# Side-chain requirements for a minibinder against a DNA-3-methyladenine glycosylase

This site on an Actinomycetes DNA-3-methyladenine glycosylase posed a mixed chemical problem. A stretch rich in aromatic rings, with a methionine and accessible backbone groups, lay among arginines and lysines. A binder had to cover nonpolar surface while accommodating the hydrogen-bonding groups and positive charges around it.

Target sequence, possibly a single domain of the enzyme: MTDVFLTERFYARPVLEVARDLLGCVIAHSGVAVRLTEVEAYDGEHDPGSHAFRGRTPRTEAMYGPPGGLYVYFAYGMHFCANLVCRPEGQAAGVLLRAGEVVAGETVAVDRRMVRKKPSLGPDRQAIEIRPRDLACGPARLTTCLAIGRAENGLLTTSEGSAVKGLFPIDGVGRAAIMRQ

Starting 92-residue minibinder: GEVARSFTFQAGSIRREAALDADGQLVSLKAADEDEPMEITRNEAGHYVFSNDELANASASLTYDEEEEIFVNRGFRNGELEQDFVYLAEEV

However plausible they appear, all structures and binding effects described here were computed, and none was measured. Each design was made from, and compared with, the best design up to that point, termed the reference.

## 1. p.Asn73Lys

The p.Asn73Lys mutation yielded a binder predicted to grip the target far less firmly than the starting design, which remained the reference. Binder Asn73, on strand 7, had rested against target Met78. With lysine there, the complex could not be placed reliably, so no new contacts could be assigned. A long, charged side chain may have been hard to accommodate beside the nonpolar methionine.

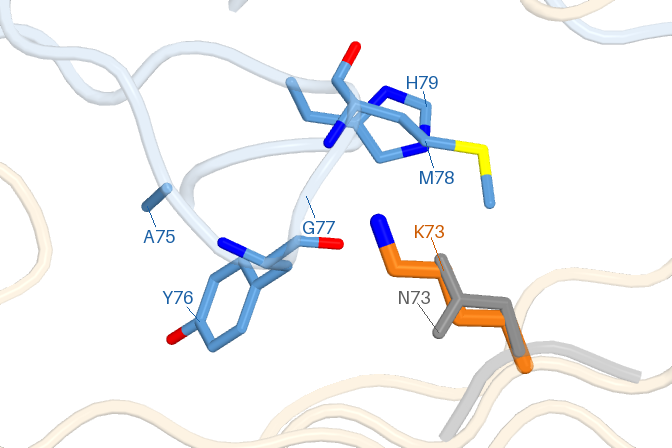
The p.Asn73Lys variant laid onto the earlier design's pose near target Tyr76, Met78 and His79, with the old side chain gray, the new one orange and target residues blue. Throughout, dashed lines are the polar contacts of just the one model drawn; only those that persist from model to model count as bonds in the text.

## 2. p.Glu54Tyr

When p.Glu54Tyr was introduced, predicted binding held roughly steady, and the reference was retained. Binder Glu54, in a loop, had formed a salt bridge with target Arg150 and leaned on Arg59, Tyr73 and Phe74. Tyrosine gave up the salt bridge but hydrogen-bonded to target Arg59 and added packing against His51. The main-chain hydrogen bonds to target His51 and Phe74 survived, which may explain why the exchange was tolerated.

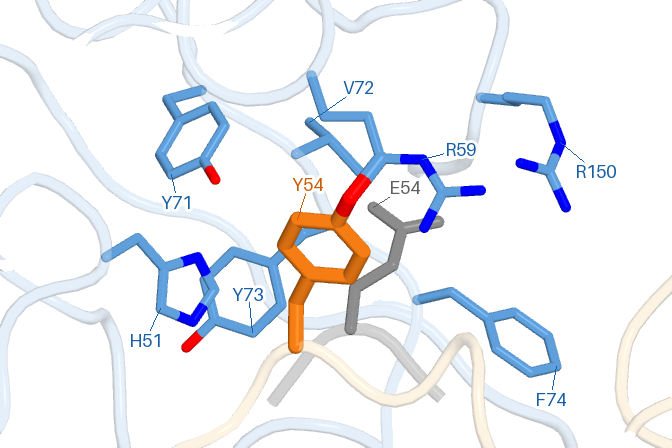
The p.Glu54Tyr mutation with target His51, Arg59, Tyr73, Phe74 and Arg150.

## 3. p.Phe50Gln

Set against the reference, p.Phe50Gln was computed to be about equivalent and was not kept. On binder strand 5, phenylalanine had lain against target Tyr76 and Gly77, whereas glutamine touched Phe74 and Gly77. Among other small rearrangements, binder Asn73 gained a hydrogen bond to target His79 while binder Tyr87 lost one. An aromatic ring thus seemed dispensable at position 50.

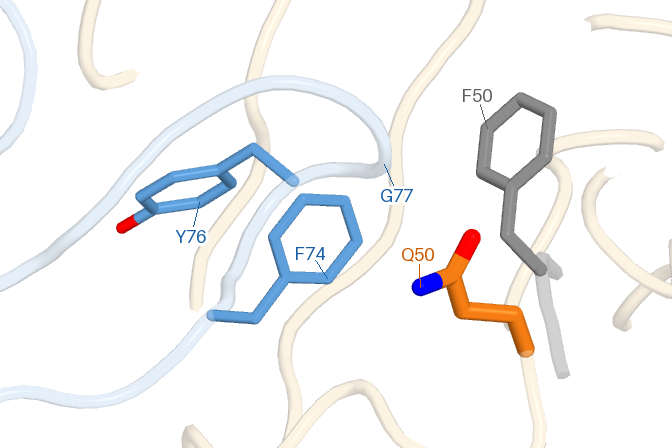
The p.Phe50Gln mutation with target Phe74, Tyr76 and Gly77.

## 4. p.Leu88Ala

Incorporating p.Leu88Ala boosted predicted affinity, and this design became the reference. Binder Leu88, on strand 8, had contacted target Val115, Arg116, Lys117 and Lys118, of which alanine kept only Val115. Elsewhere, binder Asn73 acquired a hydrogen bond to target His79, and a few packing contacts lapsed. Leucine may have crowded this charged target loop, so that trimming it let the binder settle more comfortably.

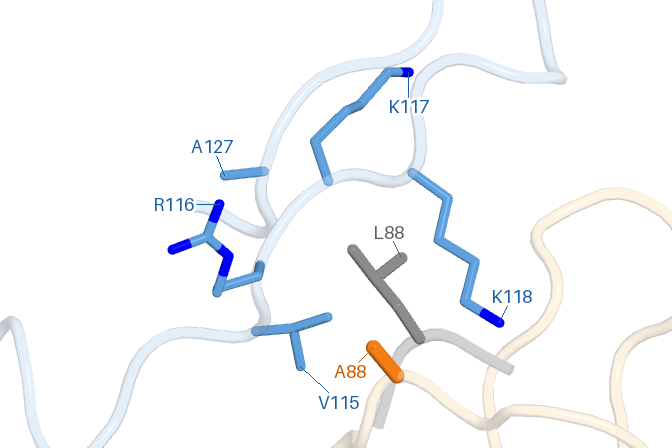
The p.Leu88Ala mutation with target Val115, Arg116, Lys117 and Lys118.

## 5. p.Asp53Trp

With p.Asp53Trp in place, the binder was predicted to hold the target more loosely, and the mutation was dropped. Binder Asp53 had hydrogen-bonded from its loop to the backbone of target Tyr76 and Gly77. Tryptophan lay against target Ala75 and Tyr76 but made neither bond, and the adjacent binder Glu54 lost its hydrogen bonding to target Phe74. A small carboxylate suits backbone amides, and new contacts elsewhere apparently could not replace that anchor.

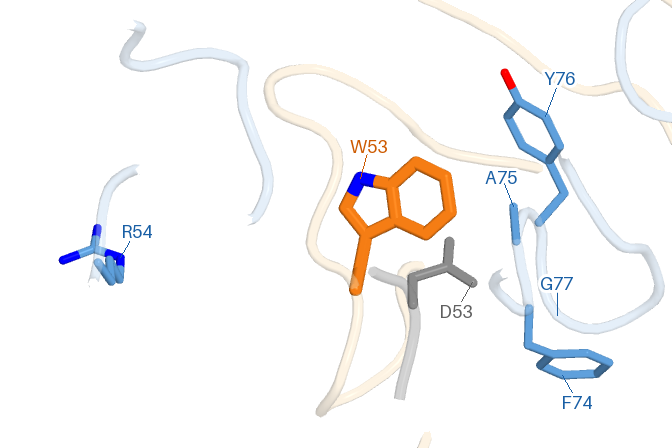
The p.Asp53Trp mutation with target Phe74, Ala75, Tyr76 and Gly77.

## 6. p.Ala56Met/p.Glu69Tyr

The p.Ala56Met/p.Glu69Tyr pair gave a binder expected to grip less firmly than the reference, and it was set aside. In the binder loop, Met56 reached target Tyr73 and Tyr76, where alanine had made no stable contact. On strand 7, Tyr69 lost the contact that glutamate had made with target Lys118. The pose shifted, and binder Asp53 lost its hydrogen bond to the backbone of target Tyr76. That disturbance may have outweighed the added packing, although neither mutation could be blamed individually.

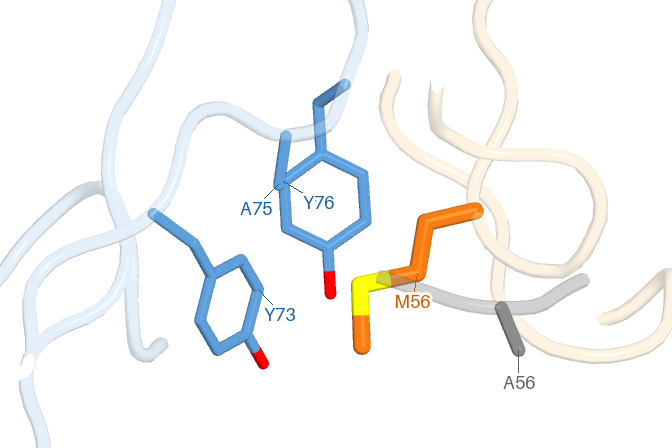
The p.Ala56Met mutation with target Tyr73, Ala75 and Tyr76, the old binder laid onto the new pose.

## 7. p.Tyr87His

On introduction of p.Tyr87His, modelled binding was essentially unchanged, as was the reference. Binder Tyr87, on strand 8, had packed against target Met78 and hydrogen-bonded to His79, whereas histidine only grazed these residues and Met114. Binder Asp84 gained a main-chain hydrogen bond to target Arg113, and binder Gln83 touched target Gly138. These gains may have offset the reduced contact of the smaller ring.

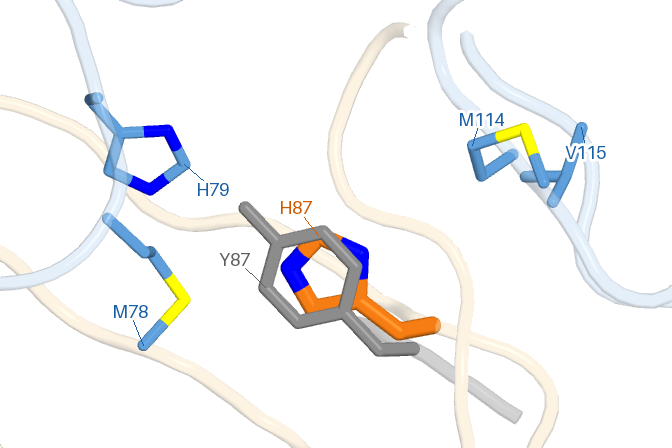
The p.Tyr87His mutation with target Met78, His79 and Met114.

## 8. p.Phe50Trp

In the computed comparison, p.Phe50Trp came out worse than the reference and was discarded. Tryptophan met the same target residues as phenylalanine, Tyr76 and Gly77. Some packing appeared elsewhere, but the hydrogen bond from binder Asn73 to target His79 disappeared. Since glutamine had been tolerated at position 50, the difficulty was plausibly the bulk of the indole.

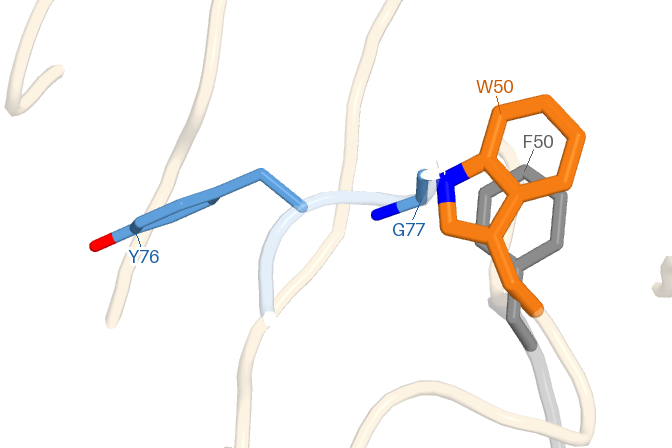
The p.Phe50Trp mutation with target Tyr76 and Gly77.

## 9. p.Asn52Asp/p.Glu82Tyr

Incorporating p.Asn52Asp/p.Glu82Tyr reduced predicted affinity, so neither mutation was carried forward. Binder loop residue 52 stayed against target Phe74. On strand 8, binder Glu82 had formed a salt bridge with target Arg98; tyrosine instead hydrogen-bonded to Glu40 and Arg98 and packed against Arg98 and Pro139. Binder Asn73 again lost its bond to target His79. Removal of the charge pair was a reasonable suspect, but this design could not separate the two mutations.

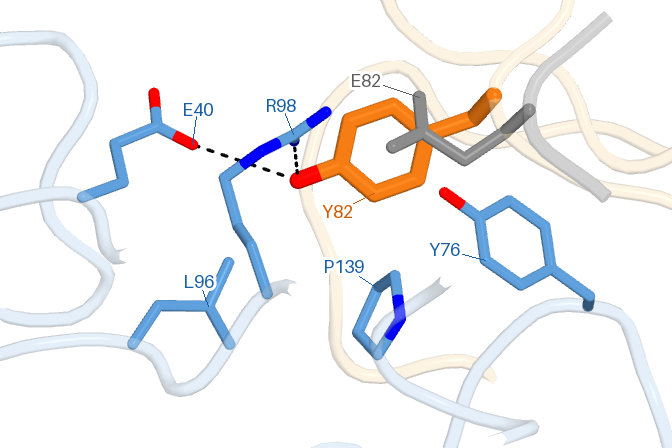
The p.Glu82Tyr mutation with target Glu40, Arg98 and Pro139.

## 10. p.Glu69Asp

Once p.Glu69Asp was made, the binder was predicted to bind much as before, and the reference stood. The shorter acid on binder strand 7 kept its contact with target Lys118 and added a salt bridge to it. Charge pairs with flexible, exposed lysines often contribute little because water competes for both partners, which may have applied here.

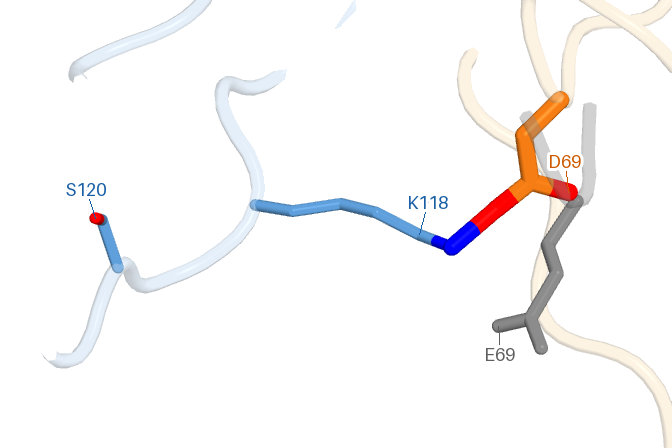
The p.Glu69Asp mutation with target Lys118 and Ser120.

## 11. p.Ile70Met

The p.Ile70Met mutation produced a binder expected to grip about as firmly as the reference and was not adopted. Binder Ile70, on strand 7, had only brushed target Val115, while methionine reached target Ile128. The new nonpolar contact may have been too peripheral to matter.

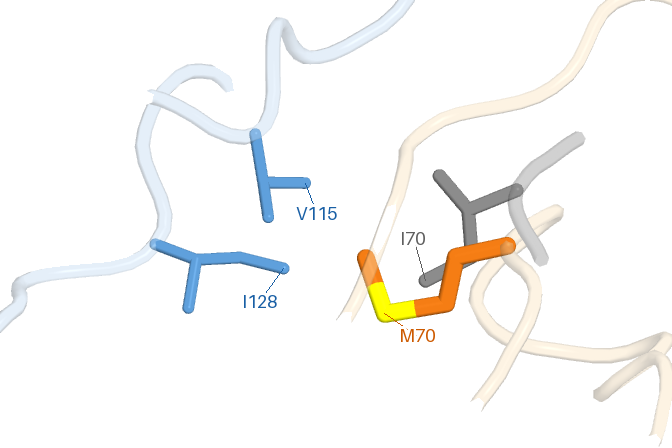
The p.Ile70Met mutation with target Val115 and Ile128.

## 12. p.Asp53Thr

When p.Asp53Thr was introduced, predicted binding declined, and the reference was kept. Threonine made only glancing contact with target Arg59, Phe74, Ala75 and Tyr76, and the aspartate's hydrogen bonds to the backbone of Tyr76 and Gly77 were gone. A small polar residue and a large aromatic one had now both lost these bonds and fared worse, suggesting that the carboxylate mattered more than size alone.

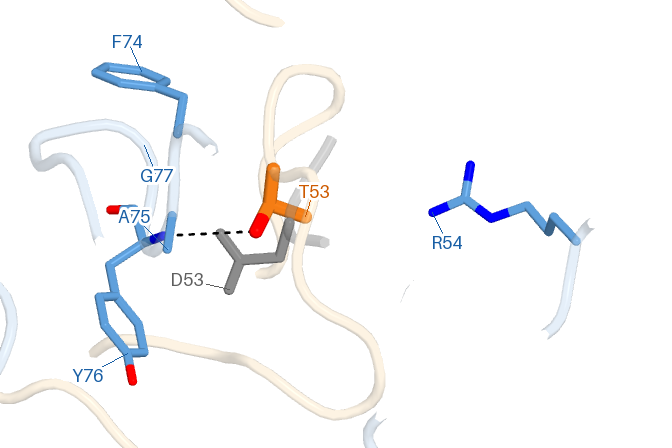
The p.Asp53Thr mutation with target Phe74, Ala75, Tyr76 and Gly77.

## 13. p.Arg77Lys

Relative to the reference, p.Arg77Lys was computed to bind better, and it was carried forward alongside p.Leu88Ala. On binder strand 7, both arginine and lysine hydrogen-bonded to target Tyr42, so the contacts did not explain the gain. Binder Arg77 had lain near the like charge of target Arg98 in the starting design, and the slimmer lysine may have fitted that setting more easily.

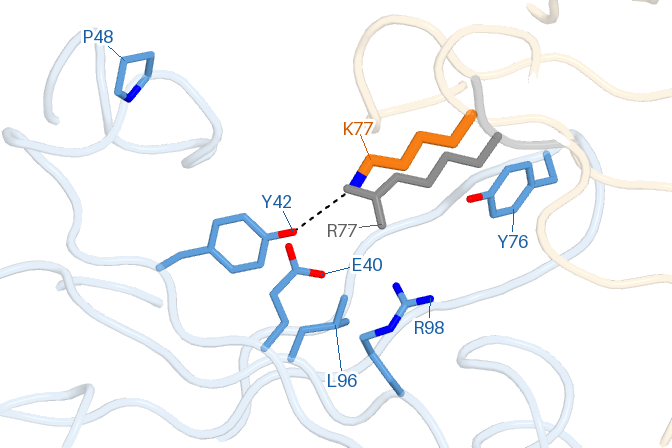
The p.Arg77Lys mutation with target Glu40, Tyr42, Tyr76 and Arg98.

## 14. p.Asn52Trp/p.Gln83Ala

With p.Asn52Trp/p.Gln83Ala, the binder was predicted to bind far more loosely, and the pair was rejected. Binder Trp52 still contacted target Phe74. Binder Gln83, on strand 8, had lain along target Gly138, Pro139 and Ala140 and hydrogen-bonded to the Ala140 backbone; alanine touched only target Tyr76. Hydrogen bonds from binder Gly12 to target Arg112 and from binder Asn73 to target His79 also vanished. Loss of the glutamine anchor was a plausible cause, but the added bulk at position 52 could not be excluded.

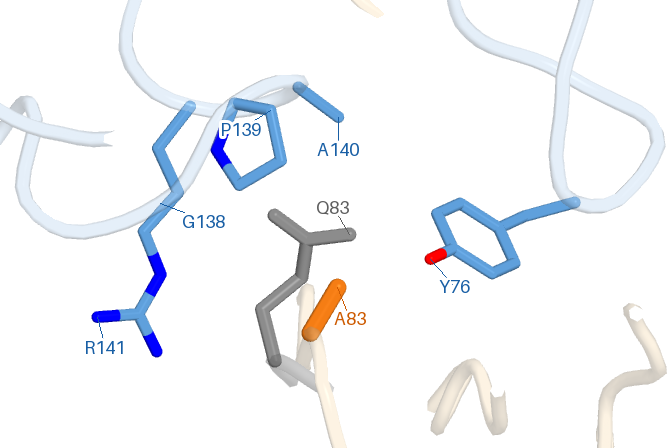
The p.Gln83Ala mutation with target Tyr76, Gly138, Pro139, Ala140 and Arg141.

## 15. p.Glu82Ile

The p.Glu82Ile mutation yielded a binder with a weaker predicted grip than the reference and was not retained. Isoleucine exchanged the salt bridge with target Arg98 for packing against Pro139, and binder Ala60 lost touch with target Tyr76. Consistent with the earlier Tyr82 design, this single mutation suggested that neutral contacts were a poor substitute for the charge pair.

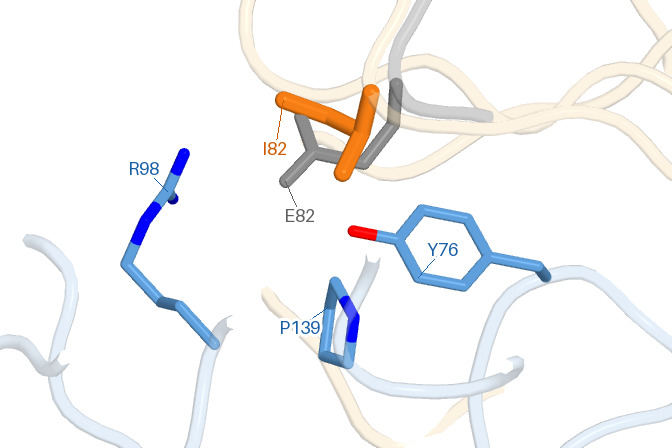
The p.Glu82Ile mutation with target Tyr76, Arg98 and Pro139.

## 16. p.Gly75Leu/p.Val86Arg

When p.Gly75Leu/p.Val86Arg was introduced, predicted binding improved, and the design became the reference. Binder Gly75, on strand 7, had scarcely met target Tyr76, whereas leucine packed against both Tyr76 and His79. On strand 8, binder Val86 had skimmed target Arg113 and Val115, while arginine lay against Ile128. Binder Ala60 lost contact with target Tyr76, and binder Lys77 lost its hydrogen bond to target Tyr42. Leucine may have filled a gap beside the rings, and arginine's aliphatic stem may have suited the isoleucine, but neither mutation was tested alone.

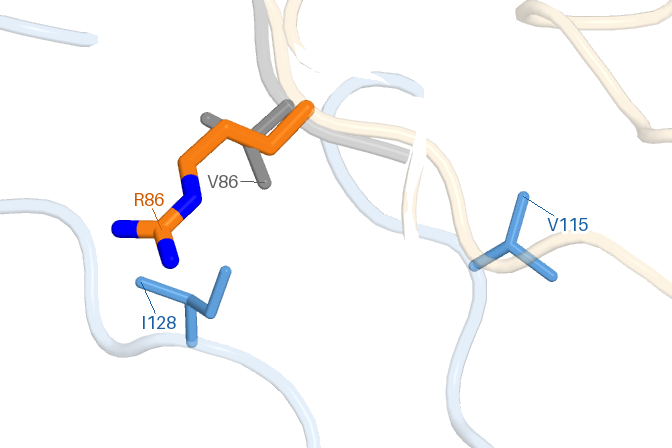
The p.Val86Arg mutation with target Val115 and Ile128.

## The resulting design

The best design overall carried p.Gly75Leu/p.Arg77Lys/p.Val86Arg/p.Leu88Ala. Its interface was modelled with confidence, and it was predicted to bind far better than the starting design.

Final sequence: GEVARSFTFQAGSIRREAALDADGQLVSLKAADEDEPMEITRNEAGHYVFSNDELANASASLTYDEEEEIFVNRLFKNGELEQDFRYAAEEV

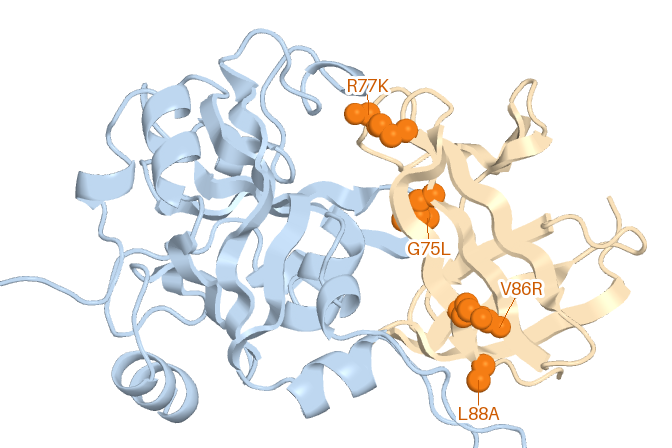
The whole final complex, with the target pale blue, the binder pale orange and the side chains that differ from the start as orange spheres.

## What the predictions favored

The modelled interface centred on the target stretch from Tyr73 to His79. There the predictions favored binder Asp53 against the backbone of target Tyr76 and Gly77, and a compact, neutral Asn73 beside target Met78 and His79. Binder Phe9, Arg16, Leu29 and Tyr87 surrounded target Met78, although only position 87 of these was varied.

Along binder strand 8, the predictions favored an acid at position 82 opposite target Arg98 and a small residue at position 88 beside target Val115. Binder Gln83 appeared worth preserving for its bonds to the backbone of target Ala140 and Arg141, though it was never changed alone. Its untested neighbours, Asp84 and Phe85, also engaged target Arg141. Lysine was preferred to arginine at binder position 77, and Leu75 and Arg86 were favored as a pair.

Binder positions 54, 69, 70 and 87 each tolerated a substitution without predicted gain, and position 50 accepted glutamine. The predictions argued against lysine at binder position 73, tryptophan at position 50, and the loss of either carboxylate at position 53 or 82, even when the replacement offered new packing.